Designing a nanobody against an alpha-D-phosphohexomutase C-terminal domain

The target is an alpha-D-phosphohexomutase C-terminal domain-containing protein from Eubacteriales: MTEVILEKKQPLSKLAEPVHIYPQVLENIRVKDKRAAREDADAQNAICQVEQKLGKEGRILVRESGTEPVMRVMVETVDPAICREYVDQVISIIIAKGHPEVL

The starting nanobody, numbered sequentially along its chain, is: QVQLQESGGGLVQAGGSLRLSCAASERTFSIILVGWFRQGPGKEREFAAAIFARTGFSYYADSVKGRFTISRDNDKNTVYLQMNSLKPDDTAVYYCAAVVKRRGYSPSYGWFDLYWGQGTQVTVSS

All structures and outcomes described here are computed predictions that have not been verified by measurement.

The first step changes the binder's tyrosine 109 to serine, and the predicted verdict is neutral for binding. Neither side chain keeps a steady hold on the target from this spot in CDR3, so the ring probably contributes little here. The binder's Thr55 loses its hydrogen bond to target Glu85 at no evident cost. The starting design stays in place.

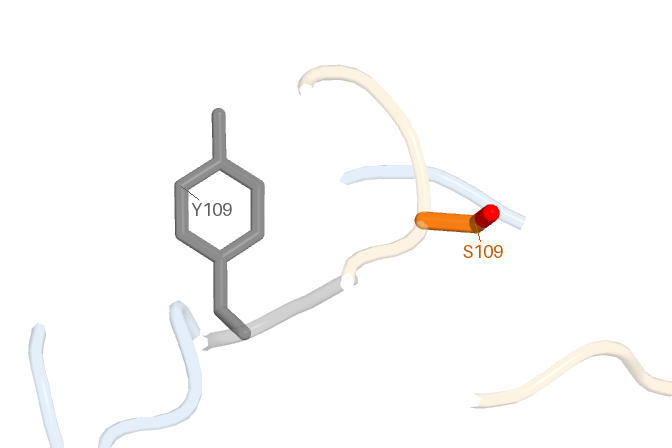
Tyrosine 109 to serine, with the old binder laid onto the new pose and the old side chain gray, the new one orange and no target residue (blue in these close-ups) near enough to draw. In every panel, a dashed line is a polar contact in that particular model; the description keeps to bonds found in a majority of the models.

With glycine 110 changed to arginine, the variant's predicted affinity is maintained. The glycine, also in CDR3, has no lasting contact, while the arginine reaches Leu103 at the end of the target chain. Touching a terminal residue, which may well be mobile, seems to be worth little, and the change is not kept.

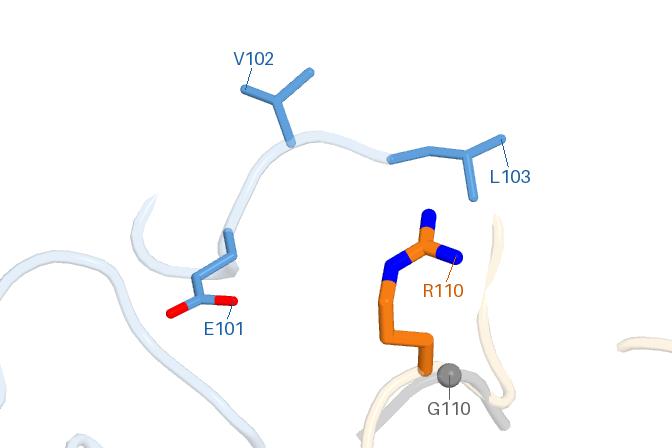
Glycine 110 to arginine, beside target Glu101, Val102 and Leu103.

In this binder, changing phenylalanine 57 to leucine, tyrosine 59 to lysine and valine 99 to serine together is predicted to reduce binding greatly. The variant cannot be placed reliably on the target. In the starting design, Phe57 in CDR2 leans on target Lys53, and Tyr59 hydrogen-bonds to the backbone of target Asp42 while lying against Asn45, Gln49 and Ile93. Val99 in CDR3 meets target Ser92 and Ile95. The changes remove nonpolar surface facing two helices, but the blame cannot be divided among them.

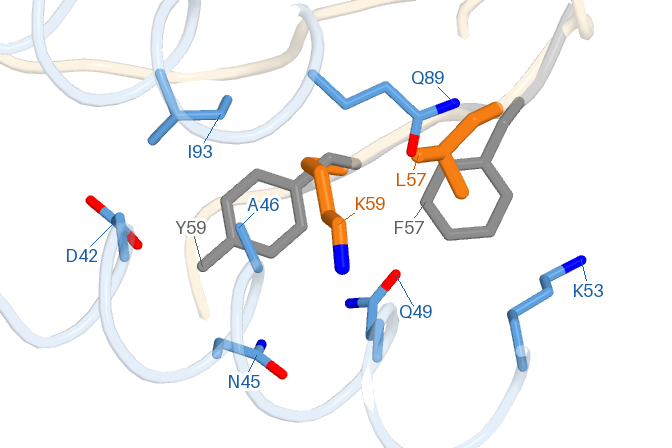
Tyrosine 59 to lysine and phenylalanine 57 to leucine, laid onto the earlier pose near target Asp42, Asn45, Gln49, Lys53 and Ile93.

If valine 99 to glutamine is introduced alone, binding is expected to weaken sharply. Again no trustworthy pose emerges. The valine sits against target Ser92 and Ile95, and a longer, polar side chain probably finds neither the room nor the hydrogen-bond partners it needs there. Valine stays.

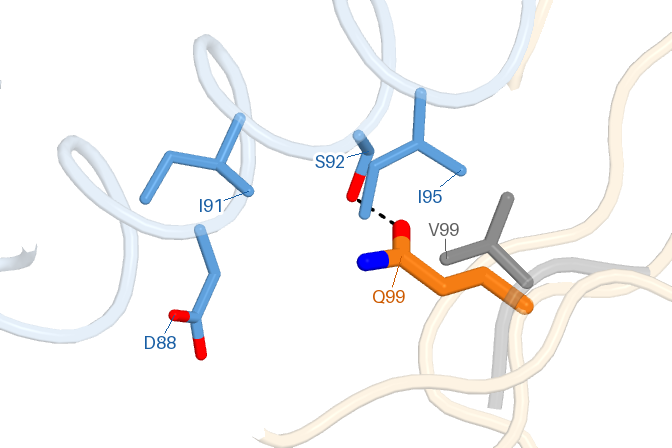
Valine 99 to glutamine, with target Asp88, Ile91, Ser92 and Ile95.

If phenylalanine 112 to tyrosine is tested, it should come out ahead of the starting design. This CDR3 ring keeps its contacts with target Ile91 and Ile95, and now also touches and hydrogen-bonds to Asp88. Tyrosine suits a place where a hydrophobic patch ends at a carboxylate, since its ring can cover the one and its hydroxyl can reach the other. Although the binder's Thr55 loses its grip on target Glu85, this becomes the best design so far.

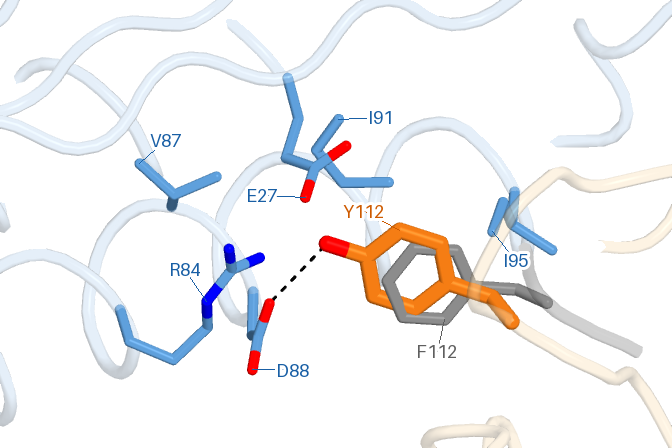
Phenylalanine 112 to tyrosine, with target residues including Asp88, Ile91 and Ile95.

The next step changes that tyrosine 112 to threonine, and the predicted verdict is strongly destabilizing for binding. The complex no longer has a dependable pose. Threonine also has a hydroxyl, but it is probably too short to reach target Asp88 or to cover Ile91 and Ile95 as the ring does. Tyrosine is retained.

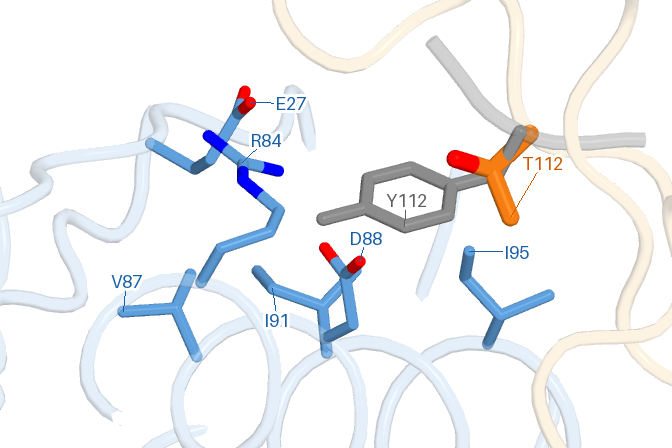
Tyrosine 112 to threonine, with target residues including Asp88, Ile91 and Ile95.

With isoleucine 32 changed to tryptophan, arginine 54 to lysine and tyrosine 112 to asparagine, predicted affinity falls steeply. How this variant would sit is unclear. In the best design so far, Ile32 in CDR1 rests against target Asp88 and Ser92, and Arg54 in CDR2 forms a salt bridge with target Glu85. Given the threonine result, losing the ring at 112 could be explanation enough, so little can be said of the other two changes.

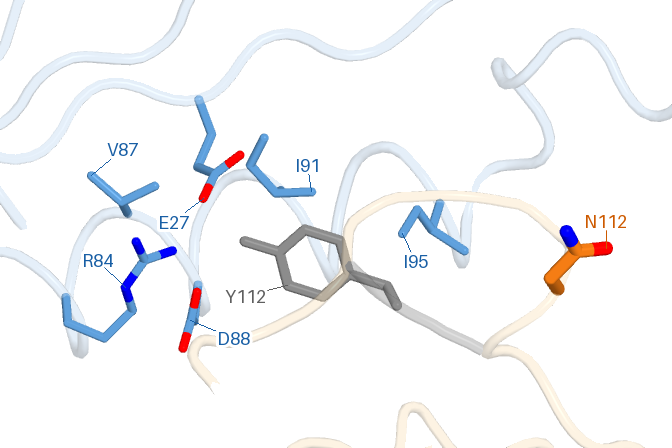
Tyrosine 112 to asparagine, laid onto the earlier pose near target Asp88, Ile91 and Ile95.

In this binder, isoleucine 32 to arginine reduces predicted binding. The arginine trades the close fit against target Asp88 and Ser92 for a salt bridge with Asp88, and the whole pose shifts. The binder's Lys101 now pairs with target Glu27 and its Leu114 touches target Ala96. Meanwhile its Arg54 loses target Glu85, and its Tyr109 leaves target Ile95 and Pro100, which it touches in the best design so far. The new charge pairs apparently do not pay for the rearrangement, and isoleucine stays.

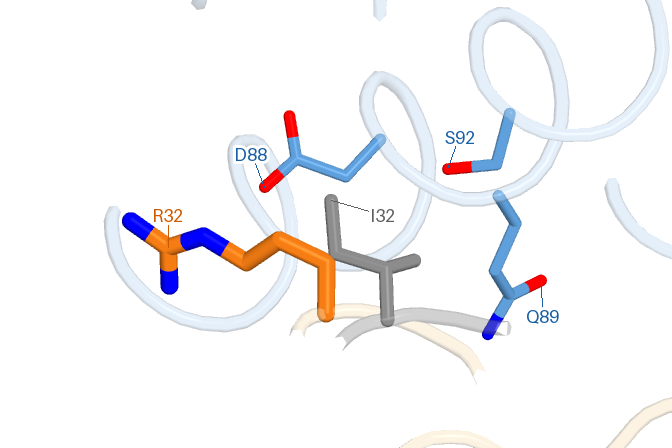
Isoleucine 32 to arginine, with target Asp88, Gln89 and Ser92.

If threonine 55 to asparagine is introduced, binding is expected to improve greatly. By now the CDR2 threonine only grazes target Glu85 and Gln89, whereas the asparagine lies against Glu85 and hydrogen-bonds to both. Its amide reaches a little farther and can both donate and accept, which plausibly suits two polar side chains one helical turn apart. Asn55 joins Tyr112 in the best design so far.

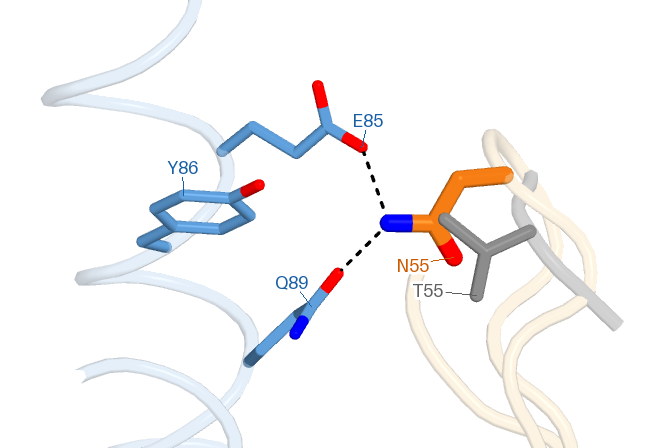
Threonine 55 to asparagine, with target Glu85, Tyr86 and Gln89.

If valine 99 to tyrosine is tested, it should come out far behind the best design so far. The model finds no convincing arrangement for the complex. Tyrosine and glutamine differ in chemistry but are both larger than valine, which suggests that space against target Ser92 and Ile95 is tight.

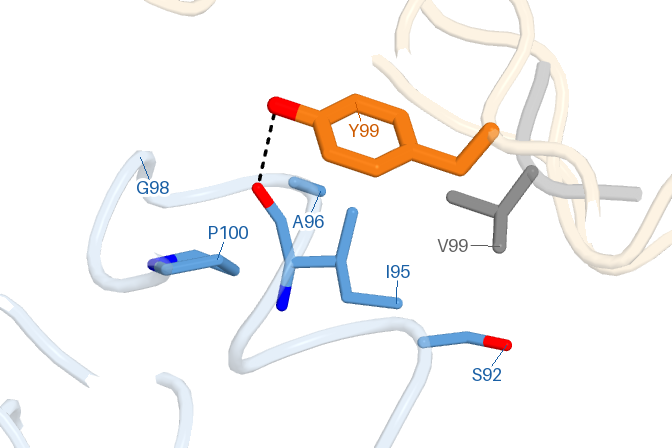
Valine 99 to tyrosine, with target residues including Ser92, Ile95 and Ala96.

The next step changes phenylalanine 52 to isoleucine, lysine 101 to arginine and tryptophan 111 to lysine, and the predicted verdict is stabilizing for binding. In CDR2, Ile52 keeps the contact with target Gln89 but gives up the one with Ile93. In CDR3, Arg101 keeps the salt bridge that the lysine has with target Asp88, and now lies against target Arg84, a like charge that both side chains sit near. Lys111 forms a salt bridge with target Glu27, on a strand the tryptophan only brushes.

Elsewhere, the binder's Ile32 gains contact with target Ser92, its Phe57 reaches target Gln89 and its Tyr59 hydrogen-bonds to target Gln49, while its Tyr109 leaves target Pro100 and Val102. The new salt bridge is an attractive explanation, but no change is isolated here. All three are carried forward.

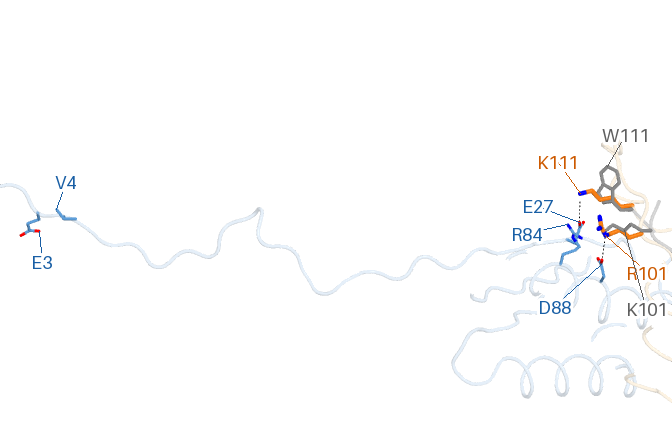
Lysine 101 to arginine and tryptophan 111 to lysine, with target residues including Glu27, Arg84 and Asp88.

With isoleucine 32 changed to asparagine, the variant's predicted affinity drops a long way. The isoleucine fits against target Asp88 and Ser92, and the asparagine hardly reaches either. Together with the arginine result, this suggests that the position needs nonpolar bulk to fill the space, even though its partners on the target are polar. The change is discarded.

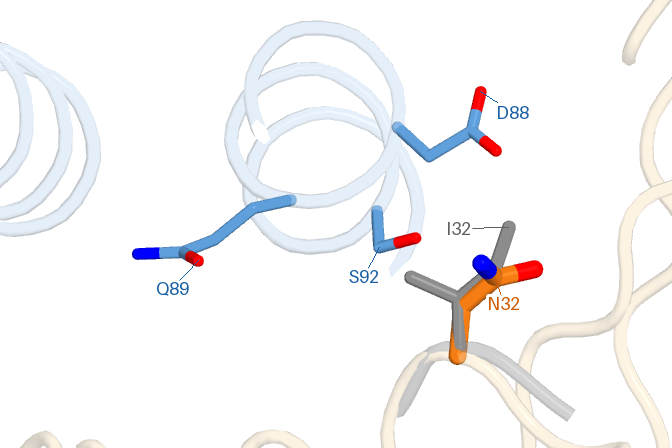
Isoleucine 32 to asparagine, with target Asp88, Gln89 and Ser92.

In this binder, changing arginine 54 to histidine, phenylalanine 57 to tyrosine and leucine 114 to tryptophan is predicted to reduce binding heavily. His54 still touches target Glu85, but with a hydrogen bond in place of the salt bridge. Tyr57 hydrogen-bonds to target Lys53 and loses the phenylalanine's contacts with Gln49 and Gln89. Trp114, in CDR3, spreads from target Ile95 onto Ala96 and Leu103. The losses in CDR2 may outweigh these additions, though any of the changes could be responsible, and none is kept.

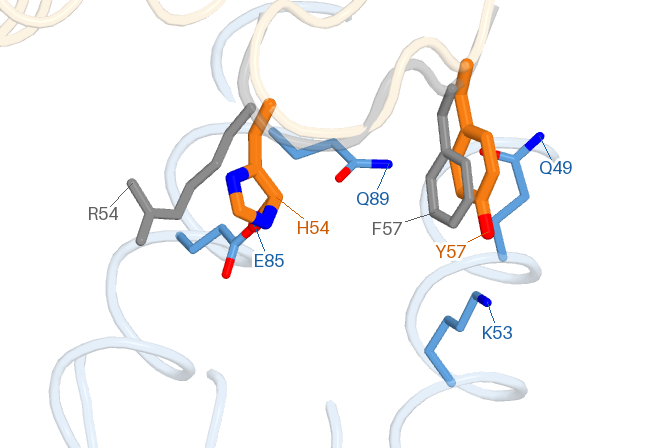
Phenylalanine 57 to tyrosine and arginine 54 to histidine, with target Gln49, Lys53, Glu85 and Gln89.

If tyrosine 112 to phenylalanine is introduced, restoring the original residue, binding is expected to weaken. The ring still lies against target Asp88, Ile91 and Ile95, and only the hydrogen bond to Asp88 disappears. This clean comparison points to the hydroxyl as the source of tyrosine's advantage, and Tyr112 stays.

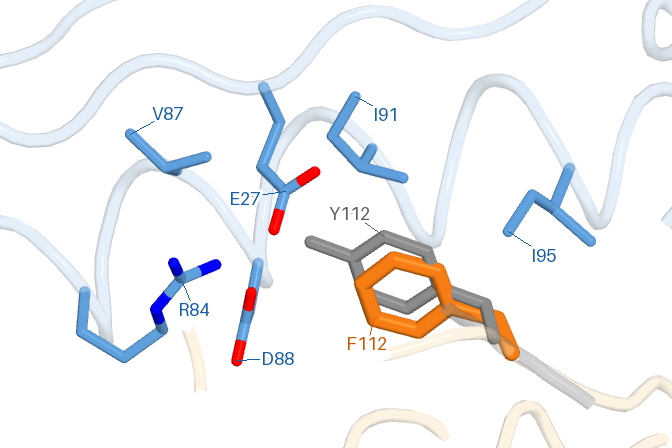
Tyrosine 112 to phenylalanine, with target residues including Asp88, Ile91 and Ile95.

If leucine 114 to isoleucine is tested, it should come out level with the best design so far. Both side chains touch target Ile95, and isoleucine also reaches Leu103. Either aliphatic shape seems to serve, and as with arginine at 110, contact with the target's terminal leucine brings no clear benefit. The binder keeps Leu114.

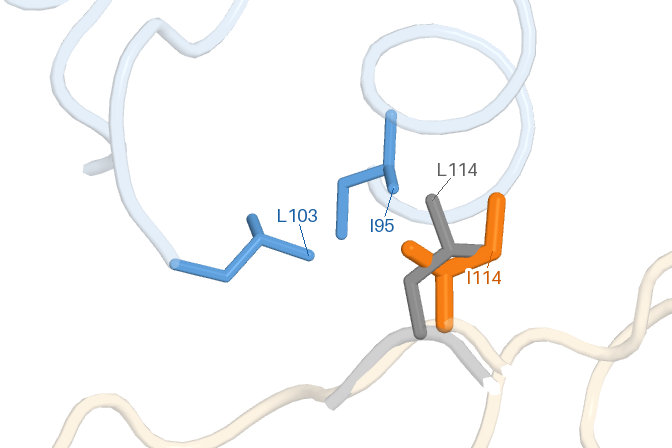
Leucine 114 to isoleucine, with target Ile95 and Leu103.

The next step changes leucine 33 to valine, isoleucine 52 to tryptophan and tyrosine 109 to threonine, and the predicted verdict is strongly destabilizing for binding. Leu33 in CDR1 spans target Ser92, Ile93 and Ala96, while the shorter valine reaches only Ser92. Trp52, for all its size, touches just target Gln89, as the isoleucine does. Thr109 loses the tyrosine's faint contact with target Asn28 and Arg30. Since serine was tolerated at 109 earlier, a gap at 33 or crowding at 52 is the likelier cause, but the two cannot be separated.

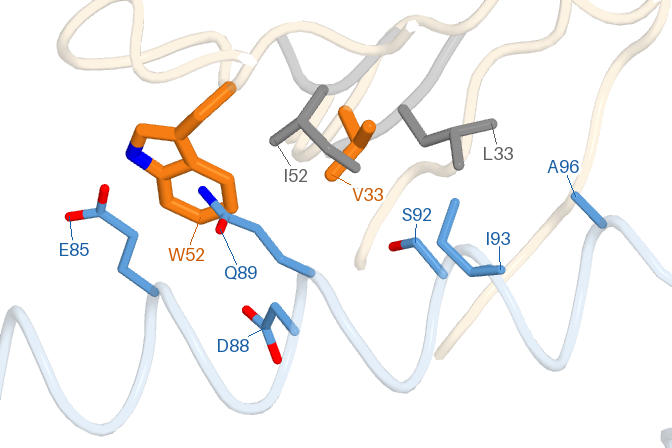
Isoleucine 52 to tryptophan and leucine 33 to valine, with target residues including Gln89, Ser92, Ile93 and Ala96.

With valine 99 changed to phenylalanine, predicted affinity decreases sharply. The ring meets target Ile95 and Ala96 instead of Ser92 and Ile95, and the binder shifts. Its framework Phe47 gains target Ala96, but Phe57, Tyr59 and Leu114 lose target Gln89, Asn45 and Ile95, respectively. Even a purely hydrophobic replacement fares poorly, which supports the idea that extra bulk here pushes the rest of the interface out of place.

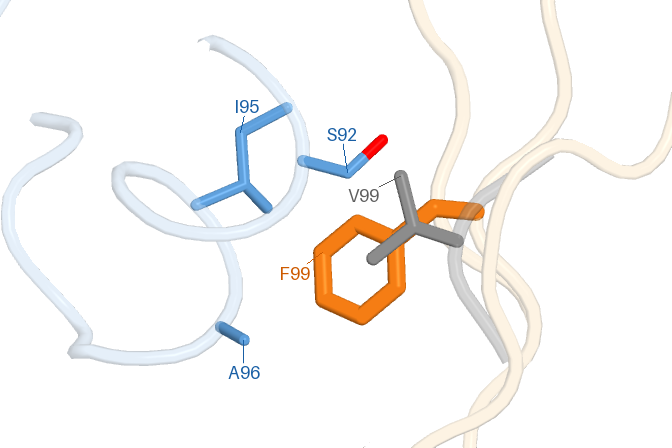
Valine 99 to phenylalanine, with target Ser92, Ile95 and Ala96.

In this binder, tyrosine 112 to isoleucine greatly reduces predicted binding. The isoleucine holds on to target Ile91 and Ile95 but loses Asp88 entirely. The binder's Tyr109 gains target Ile29, while its Lys111 loses the salt bridge to target Glu27, its Tyr59 the hydrogen bond to target Gln49 and its Phe57 the contact with target Gln89. The penalty exceeds that for phenylalanine, so the ring itself probably helps seat the binder. Tyrosine stays.

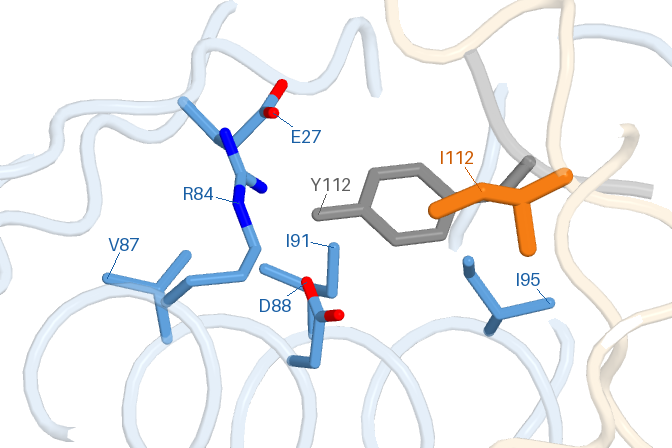
Tyrosine 112 to isoleucine, with target residues including Asp88, Ile91 and Ile95.

If isoleucine 32 to methionine, arginine 54 to tyrosine and tyrosine 109 to arginine are introduced together, binding is expected to weaken greatly. Met32 keeps target Asp88 but loses Ser92, and Tyr54 lies against target Glu85 without a salt bridge. Arg109 trades a glancing contact with target Asn28 and Arg30 for an equally faint one with Leu103. The binder's Tyr59 also loses its hydrogen bond to target Gln49. The losses at 32 and 54 are plausible causes, though neither is isolated, and the changes are not kept.

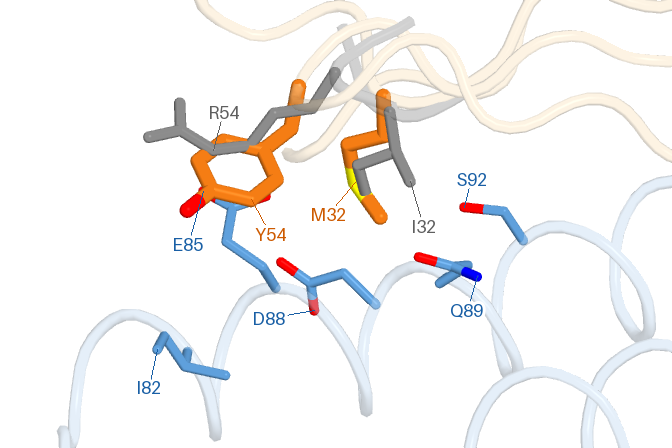
Isoleucine 32 to methionine and arginine 54 to tyrosine, with target residues including Glu85, Asp88 and Ser92.

The best design overall carries phenylalanine 52 to isoleucine, threonine 55 to asparagine, lysine 101 to arginine, tryptophan 111 to lysine and phenylalanine 112 to tyrosine. It is predicted to bind far better than the starting nanobody, and its interface is modelled with confidence.

Its sequence is: QVQLQESGGGLVQAGGSLRLSCAASERTFSIILVGWFRQGPGKEREFAAAIIARNGFSYYADSVKGRFTISRDNDKNTVYLQMNSLKPDDTAVYYCAAVVRRRGYSPSYGKYDLYWGQGTQVTVSS

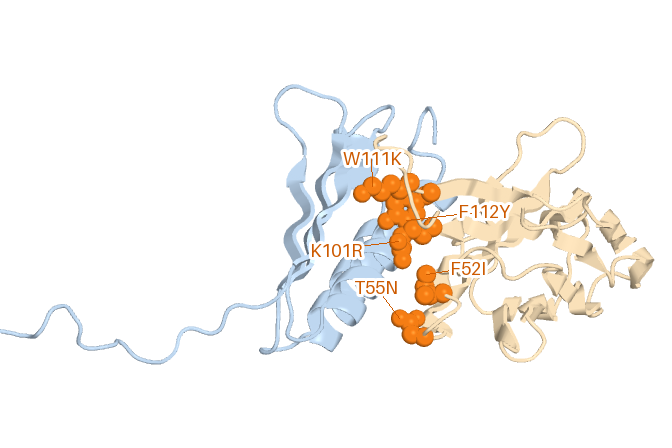
The whole final complex, with the target pale blue, the binder pale orange and the side chains that differ from the start as orange spheres.

The predictions favor a binder that follows the target helix from Arg84 to Lys97. Toward its hydrophobic end they favor closely fitted aliphatic side chains on the binder: Ile32 against target Asp88 and Ser92, Val99 against Ser92 and Ile95, and leucine or isoleucine at 114 against Ile95. The binder's Leu33 covers target Ser92, Ile93 and Ala96, with framework Phe37 and Phe47 meeting target Ala96 and Lys97. At binder position 112, tyrosine does best of the residues tried, covering target Ile91 and Ile95 while bonding to Asp88.

Toward the polar end, the predictions favor hydrogen-bonding and positive side chains. The clearest case is the binder's Asn55, which in the final model bonds to target Gln89 but no longer to Glu85. The binder's Arg54, Arg101 and Lys111 pair with target Glu85, Asp88 and Glu27, respectively. Its Ile52 meets target Gln89, and its aromatic Phe57 and Tyr59 bridge to the helix bearing target Gln49. These six positions, like Leu33, are only ever changed in combination, so their individual worth is less certain.

The predictions argue against larger side chains at binder position 99, polar or charged ones at 32, and losing either the ring or the hydroxyl at 112. They show little to gain from the changes tried at 109 and 110 or from reaching for target Leu103, and they suggest that a new contact is a poor trade when it unseats the existing ones.